Biochemist: The binder covers a patch of helix, strand and loop on bacterial aminodeoxychorismate/anthranilate synthase component II.

The target sequence is MPKKLLLIDNYDSFTYNLVQYFQALGLAVTVKRNDEITLAEAVDFLPDFLVFSPGPGTVENPDDIGVGPALFNAFRGKIPILGVCLGHQMMGHIFGGKIIKIEPQHGKRWPMKVLDKSGLFKDFNDTFEGMRYHSMVVEPGSFDEALKVTAVTDDGHQHIMAFEKPDEKLFAVQFHPESIGTKEGLKILENFIKS

The starting minibinder, 82 residues long, is MTSKEEFKETITRDMERQGADDDFKEIIRDLIDDDDFVDDLLELMRRHYPLYFNYAAIEDLLFFFEEADDKEEVRELVREYQ

Computed backbone of the complex, before any changes:
Amino acid sequence: MPKKLLLIDNYDSFTYNLVQYFQALGLAVTVKRNDEITLAEAVDFLPDFLVFSPGPGTVENPDDIGVGPALFNAFRGKIPILGVCLGHQMMGHIFGGKIIKIEPQHGKRWPMKVLDKSGLFKDFNDTFEGMRYHSMVVEPGSFDEALKVTAVTDDGHQHIMAFEKPDEKLFAVQFHPESIGTKEGLKILENFIKS
Amino acid sequence: MTSKEEFKETITRDMERQGADDDFKEIIRDLIDDDDFVDDLLELMRRHYPLYFNYAAIEDLLFFFEEADDKEEVRELVREYQ
């Protein structure tokens, strides 16, 4: 039986690009919108992986992230969790991080600097390109030091682009690994499922 | 399954829906009239979206091309990302 991935869709336009990458990696992917599954139903589903999608909302509006925080808290430390874009921001926020506005990026390929190669970026060069579709980031230094920043923008801003907490198998990226503009995106997702 | 005509139609519709600028639309329209380019582009798409094409895949592709200034840059992106 293939391993089961529960993907929580935050009403994102690109959700099925992310879905098909995980399917291509051999997973059984179940998609539920953040207001279409309860905590009890997710626990009874017994996923092997949990993923939080991108989305148009903000973490400061509970309706925009729905059941996300409850699921995160129930599964952290038990199974690998990946947050993408809005999901990255939600996870950063749960760890006390402040979400701040930046110059909007509307589908821009951007150089990323890898700060740690033990998790998502195993076997990566020191830099790679990632596709950005966001106007907010987690403010550096605003969250629990247990989260390790593993990638930033390769520029003077050094915006956080990824963080990890390996002892709980928590991984999060601000950029879009499911985009054609993130050339190594499938490798990132492969590293996640092998973590 | 996506045929060449269905693919061209979807790209054209999505450019209009996204409100892409006229210069960009002209570049893409000229390129999709070239069947060899469309073959190359479909090969790229199958590599990056191996199970199915949908509107999310096309929308991502169009944003990917928006940084290109002319047809040759788009052709180079298609070749580079194979």

Structural biologist: Its helix 4 lies across target F14, N17 and Y133, while helix 3 and the following loop meet target I180, Y21 and Q20. All structures and outcomes here are computed, not measured.

Biochemist: Starting with this as the parent sequence, would F64W be a predicted gain or loss for binding?

Structural biologist: A loss. F64, in helix 4, rests against target R109, I180 and G181. Tryptophan keeps only the last two, and binder A56 loses its backbone hydrogen bond to target N17, so the larger ring may unsettle the helix.

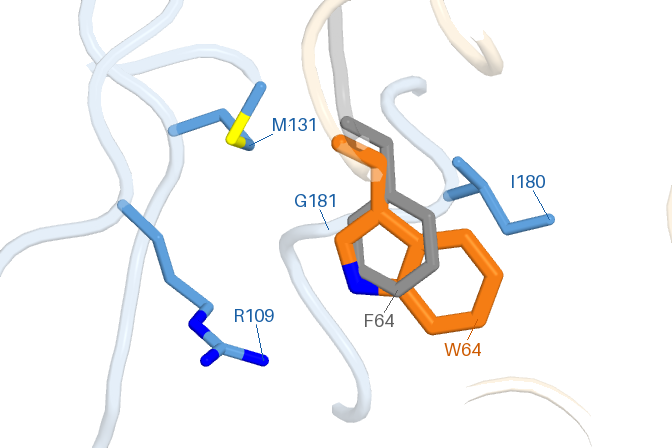
F64W beside target R109, I180 and G181, with the old side chain gray, the new one orange and target residues blue. The close-ups each come from a single predicted structure, whose polar contacts are dashed; the description keeps to bonds found in a majority of the models.

Biochemist: Does H48Y improve predicted binding?

Structural biologist: Yes, it goes up. This helix 3 residue gives up a side-chain hydrogen bond to target Y21 but keeps the backbone one. The longer tyrosine packs against target K183 as well as I180, and binder P50 and Y52 gain contacts, which together probably explain the benefit. H48Y joins the parent sequence.

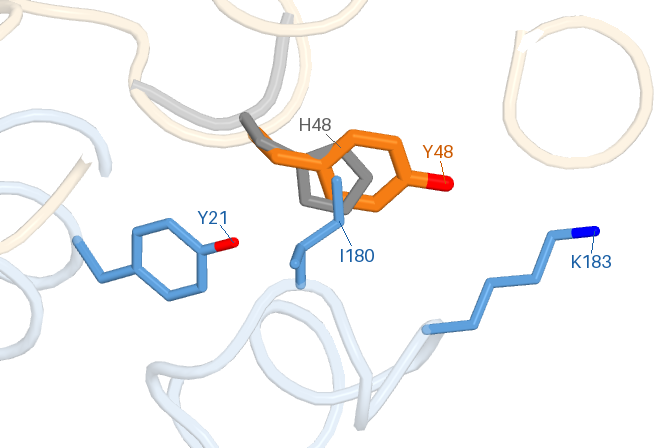
H48Y with target Y21, I180 and K183.

Biochemist: I can only afford variants predicted to bind better. Does A57K+F64Y+E67Q qualify?

Structural biologist: No, predicted binding falls sharply, and no reliable pose emerges. Lysine adds bulk beside target N17, tyrosine adds a hydroxyl to a packing ring, and glutamine cannot keep E67's salt bridge with target R109. Any could be responsible.

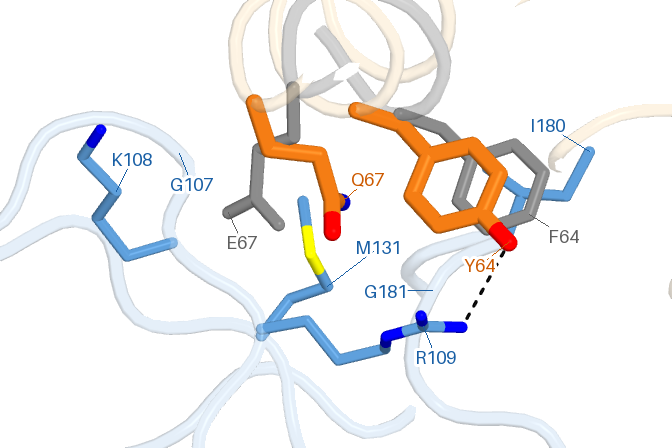
F64Y and E67Q near target K108, R109 and I180.

Biochemist: Is N54H+A57G+L77M expected to help or hurt?

Structural biologist: To hurt badly. Binder positions 54 and 77 hardly reach the target, and G57 keeps the backbone hydrogen bond to target N17. Yet binder P50 loses its packing and Y52 its bond to the backbone of target Y16. Glycine may loosen helix 4, but its effect isn't isolated.

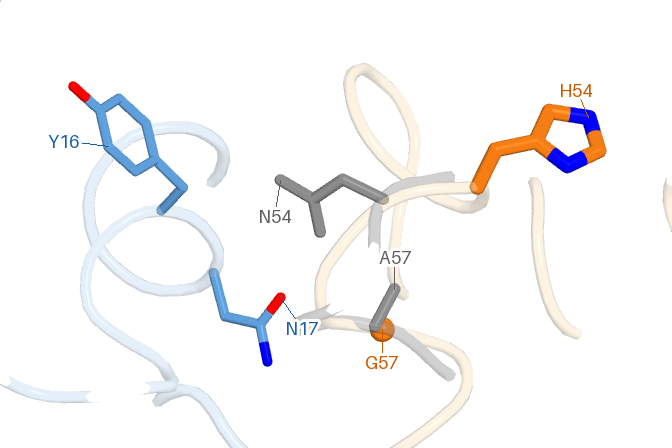
A57G and N54H beside target Y16 and N17.

Biochemist: Does A57Q alone raise predicted binding?

Structural biologist: No, it lowers it. Glutamine packs against target N17 and hydrogen-bonds to it, but the backbone bond disappears, and binder Y52 loses bonds to target Q20 and Q23. The longer side chain seems to disturb the neighboring loop.

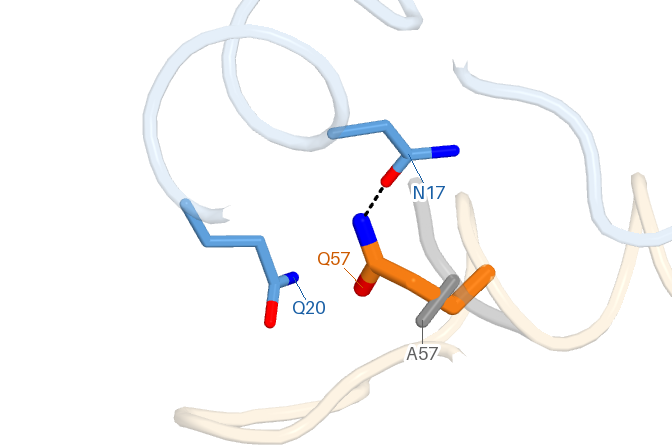
A57Q with target N17 and Q20.

Biochemist: Would L44E+Y52F+F63A earn a place in my budget?

Structural biologist: No, the predicted loss is large, with no dependable pose. The variant puts a charge where L44 meets hydrophobic target I180, removes Y52's hydrogen-bonding hydroxyl, and strips the ring lying against target H106, G107 and Y133. Their effects can't be separated.

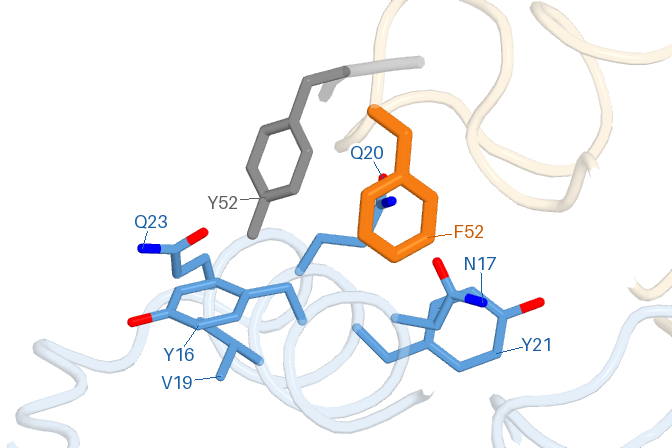
Y52F, laid onto the earlier design's pose, near target Y16, Q20 and Q23.

Biochemist: Gain or loss for R13E+F63Y+E80D?

Structural biologist: A predicted gain. Position 13, in helix 1, makes no lasting target contact. Y63 packs against target H106, G107 and Y133 as phenylalanine does, and D80 keeps the backbone bond to target K183. Binder Y52 even sheds some contacts, so the interface doesn't explain the improvement. All three substitutions carry forward.

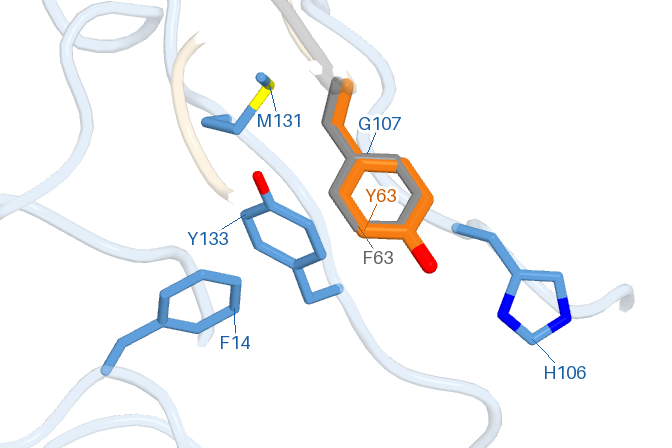
F63Y against target H106, G107 and Y133.

Biochemist: Is binding predicted to improve with D14E+A56G+Y81F?

Structural biologist: Yes, it rises. Binder position 14 has no steady target partner, and G56 keeps its backbone bond to target N17. F81, in helix 5, loses the hydrogen bond to target E129 but still packs against target K183. Meanwhile, binder Y52 regains packing on target Y16, and E59 bonds to target S13. The fit may be closer, though no single substitution can take credit. All three enter the parent sequence.

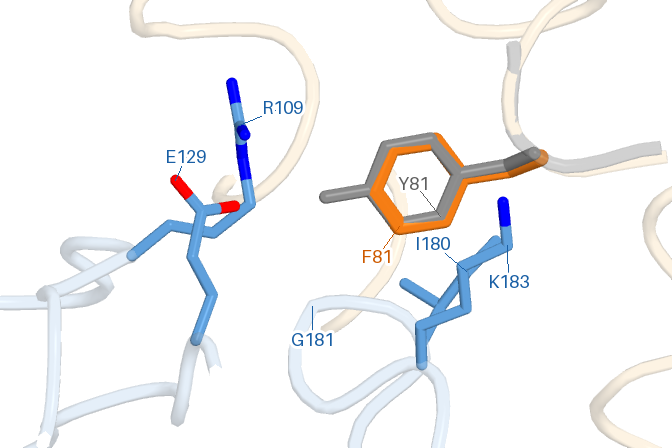
Y81F near target E129 and K183.

Biochemist: Is Y49F worth paying for?

Structural biologist: No, predicted binding is flat. This loop ring still packs against target N17 and I180, and adds Q20. Binder L61 and F81 gain contacts while L44 and P50 lose theirs, an apparently even trade.

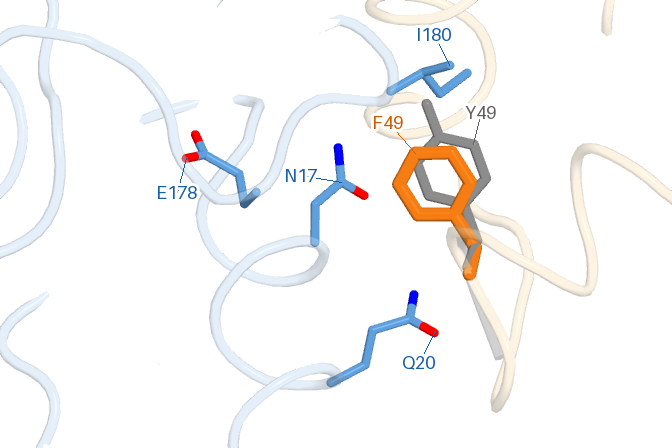
Y49F with target N17, Q20 and I180.

Biochemist: Which way does Y52F+E59H+F64W move the prediction?

Structural biologist: Far down, leaving no trustworthy pose. Y52 loses the hydroxyl available to target Y16 and Q23, and histidine replaces the glutamate bonded to target S13. F64W is unfavorable alone in the starting design, so I can't pin this on position 52.

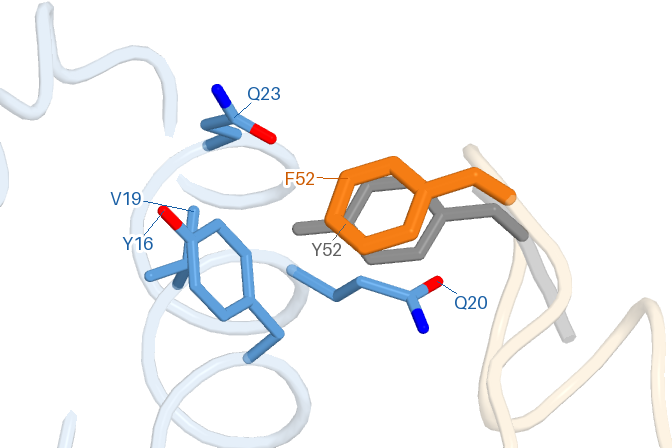
Y52F near target Y16, Q20 and Q23.

Biochemist: Does D60Y strengthen modelled binding?

Structural biologist: No, it weakens it greatly. From helix 4, D60 hydrogen-bonds to target Y133, S179 and the backbone of I180. Tyrosine packs more widely and bonds to target H176 and E178 instead, but forfeits that whole network. A compact carboxylate seems to suit this polar site much better.

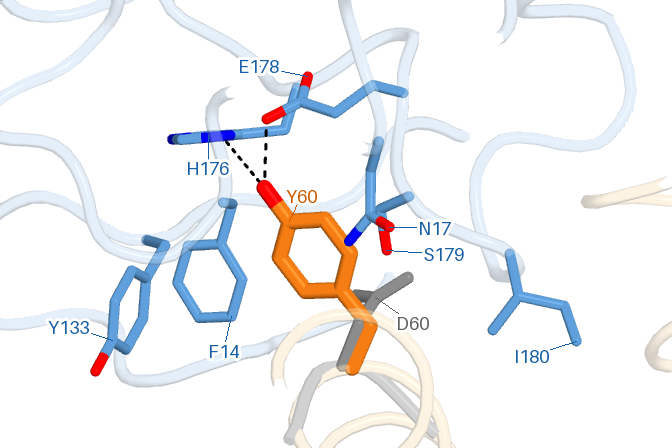
D60Y among target Y133, H176, E178, S179 and I180.

Biochemist: Does Y49F+Y55E+R79K make the cut?

Structural biologist: No, predicted binding holds about level. F49 again adds target Q20, with packing lost at binder L44 and P50. Positions 55 and 79 have no steady target contacts before or after.

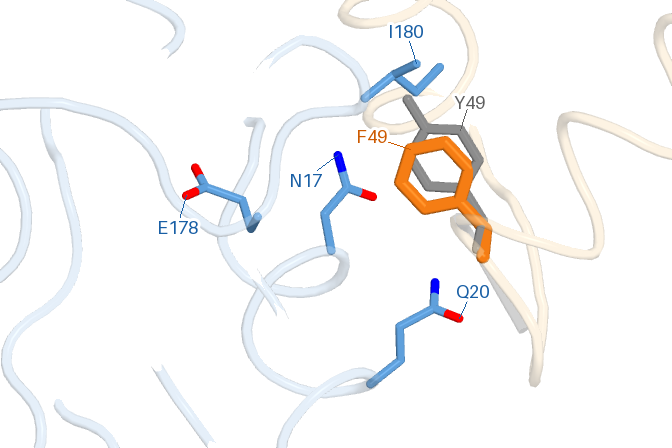
Y49F beside target N17, Q20 and I180.

Biochemist: Would Y48L be a gain or a loss?

Structural biologist: A predicted loss. Leucine still touches target I180 but loses the packing on K183 and the backbone bond to Y21. A ring probably holds this part of helix 3 in place better than a branched chain.

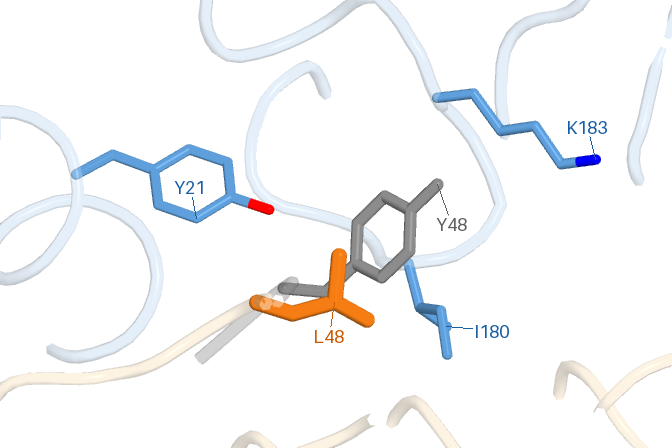
Y48L with target Y21, I180 and K183.

Biochemist: Does T12E+Y49F+D80E bind better in the model?

Structural biologist: No, about the same. Position 12 makes no lasting contact, and F49 repeats its packing trade. E80 keeps the bond to target K183, which uses the binder's backbone and so may suit either acid.

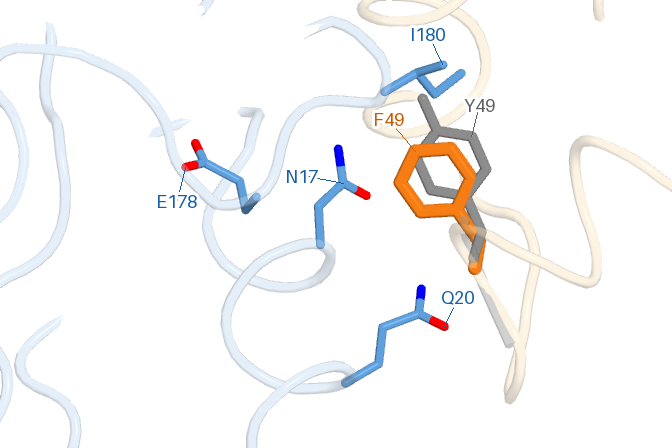
Y49F near target N17, Q20 and I180.

Biochemist: Should I budget for P50M+Y52N+D60L?

Structural biologist: No, predicted binding drops steeply, and the pose becomes uncertain. The variant removes the rigid proline against target Q20 and Y21, the ring against target Y16, and the carboxylate that bonds to target Y133 and S179. Each is a plausible cause.

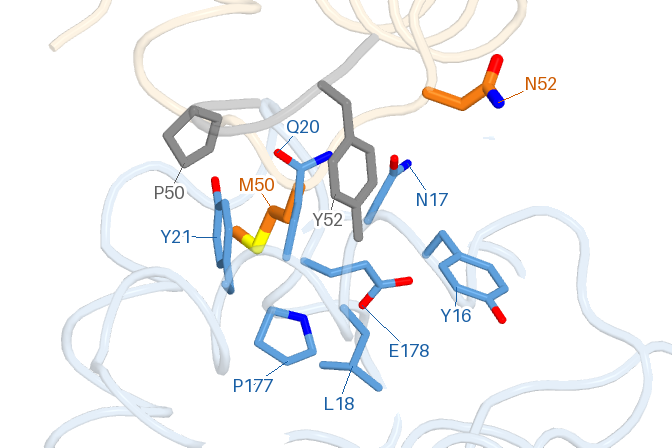
Y52N and P50M, laid onto the earlier design's pose, near target Y16, Q20 and Y21.

Biochemist: Is Y48W+E59S+E67N a predicted gain or loss?

Structural biologist: Neither. Tryptophan keeps tyrosine's contacts with target Y21, I180 and K183. S59 loses the bond to target S13 and only grazes F14. N67 exchanges the salt bridge for hydrogen bonds to the backbone of target G107 and R109, which may compensate.

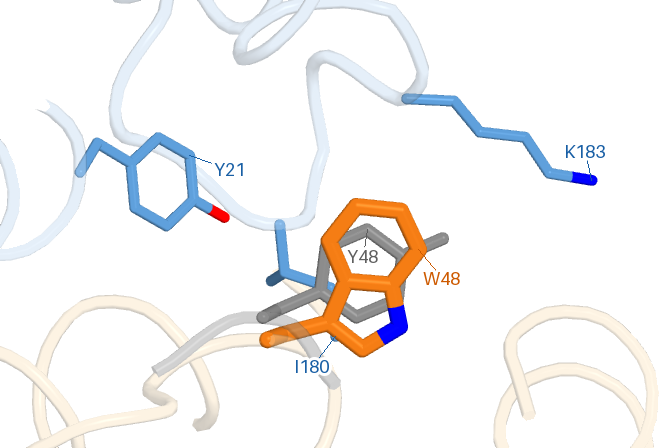
Y48W with target Y21, I180 and K183.

Biochemist: Does P50L+L51F+A57M lift predicted binding?

Structural biologist: No, it is far worse. Both loop residues now reach target A24, but position 50 leaves target Y21, and 51 loses its backbone bond to target Q20. M57 loses the bond to target N17. The added bulk may displace the loop, though the blame can't be divided.

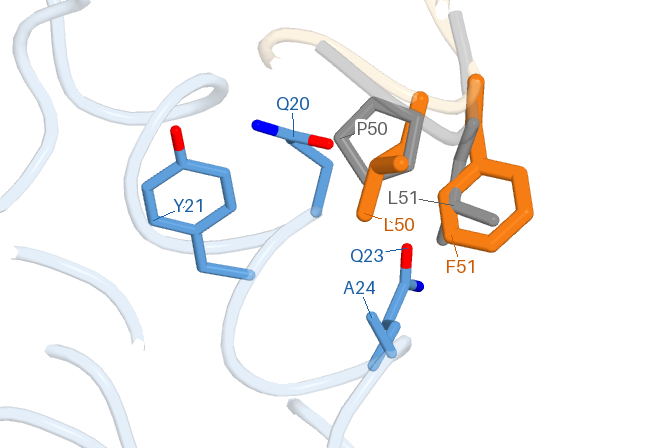
L51F and P50L beside target Q20, Y21, Q23 and A24.

Biochemist: Does I58V qualify for funding?

Structural biologist: No, predicted binding barely moves. Neither side chain at this helix 4 position steadily touches the target, and binder Y49's lost packing on target I180 appears to cost little.

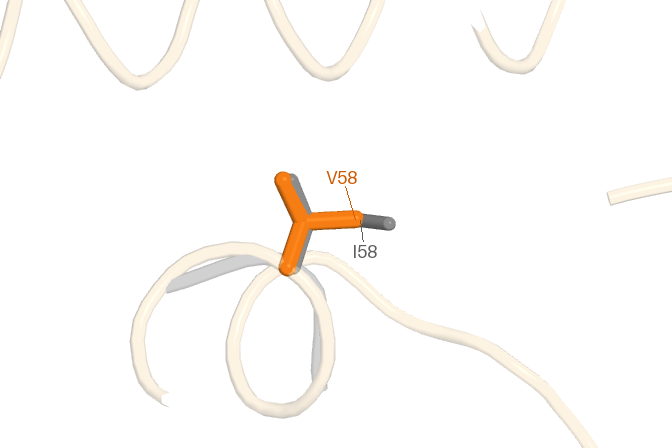
I58V, with no target residue close enough to draw.

Biochemist: Which design comes out best overall?

Structural biologist: The one carrying R13E+D14E+H48Y+A56G+F63Y+E80D+Y81F. It is predicted to bind far better than the start, with a confidently modelled interface.

Its sequence is MTSKEEFKETITEEMERQGADDDFKEIIRDLIDDDDFVDDLLELMRRYYPLYFNYGAIEDLLYFFEEADDKEEVRELVRDFQ

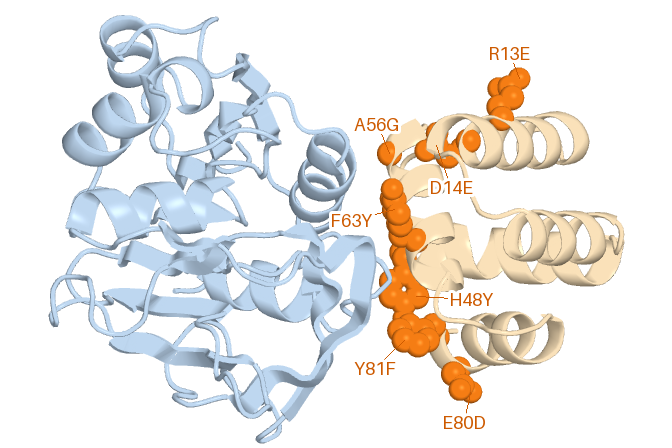
The final complex, with the target pale blue, the binder pale orange and side chains that differ from the start as orange spheres.

Biochemist: So what does this target want from a binder?

Structural biologist: The predictions favor D60 for its hydrogen bonds to target Y133, S179 and I180, and a large aromatic at binder 48, against target I180 and K183. They favor phenylalanine over tryptophan at 64, and alanine at 57, whose backbone bonds to target N17.

The best design also keeps P50, L51 and Y52 along the target helix bearing Q20, L44 on target I180, and a ring at 63 against target H106 and Y133, though these are only varied in combinations. Binder 49 accepts tyrosine or phenylalanine, and 80 either acid.

Avoid a bulky ring at 60, leucine at 48 and long side chains at 57. Extra contacts tend not to pay in these predictions when they displace the hydrogen bonds that seat the binder.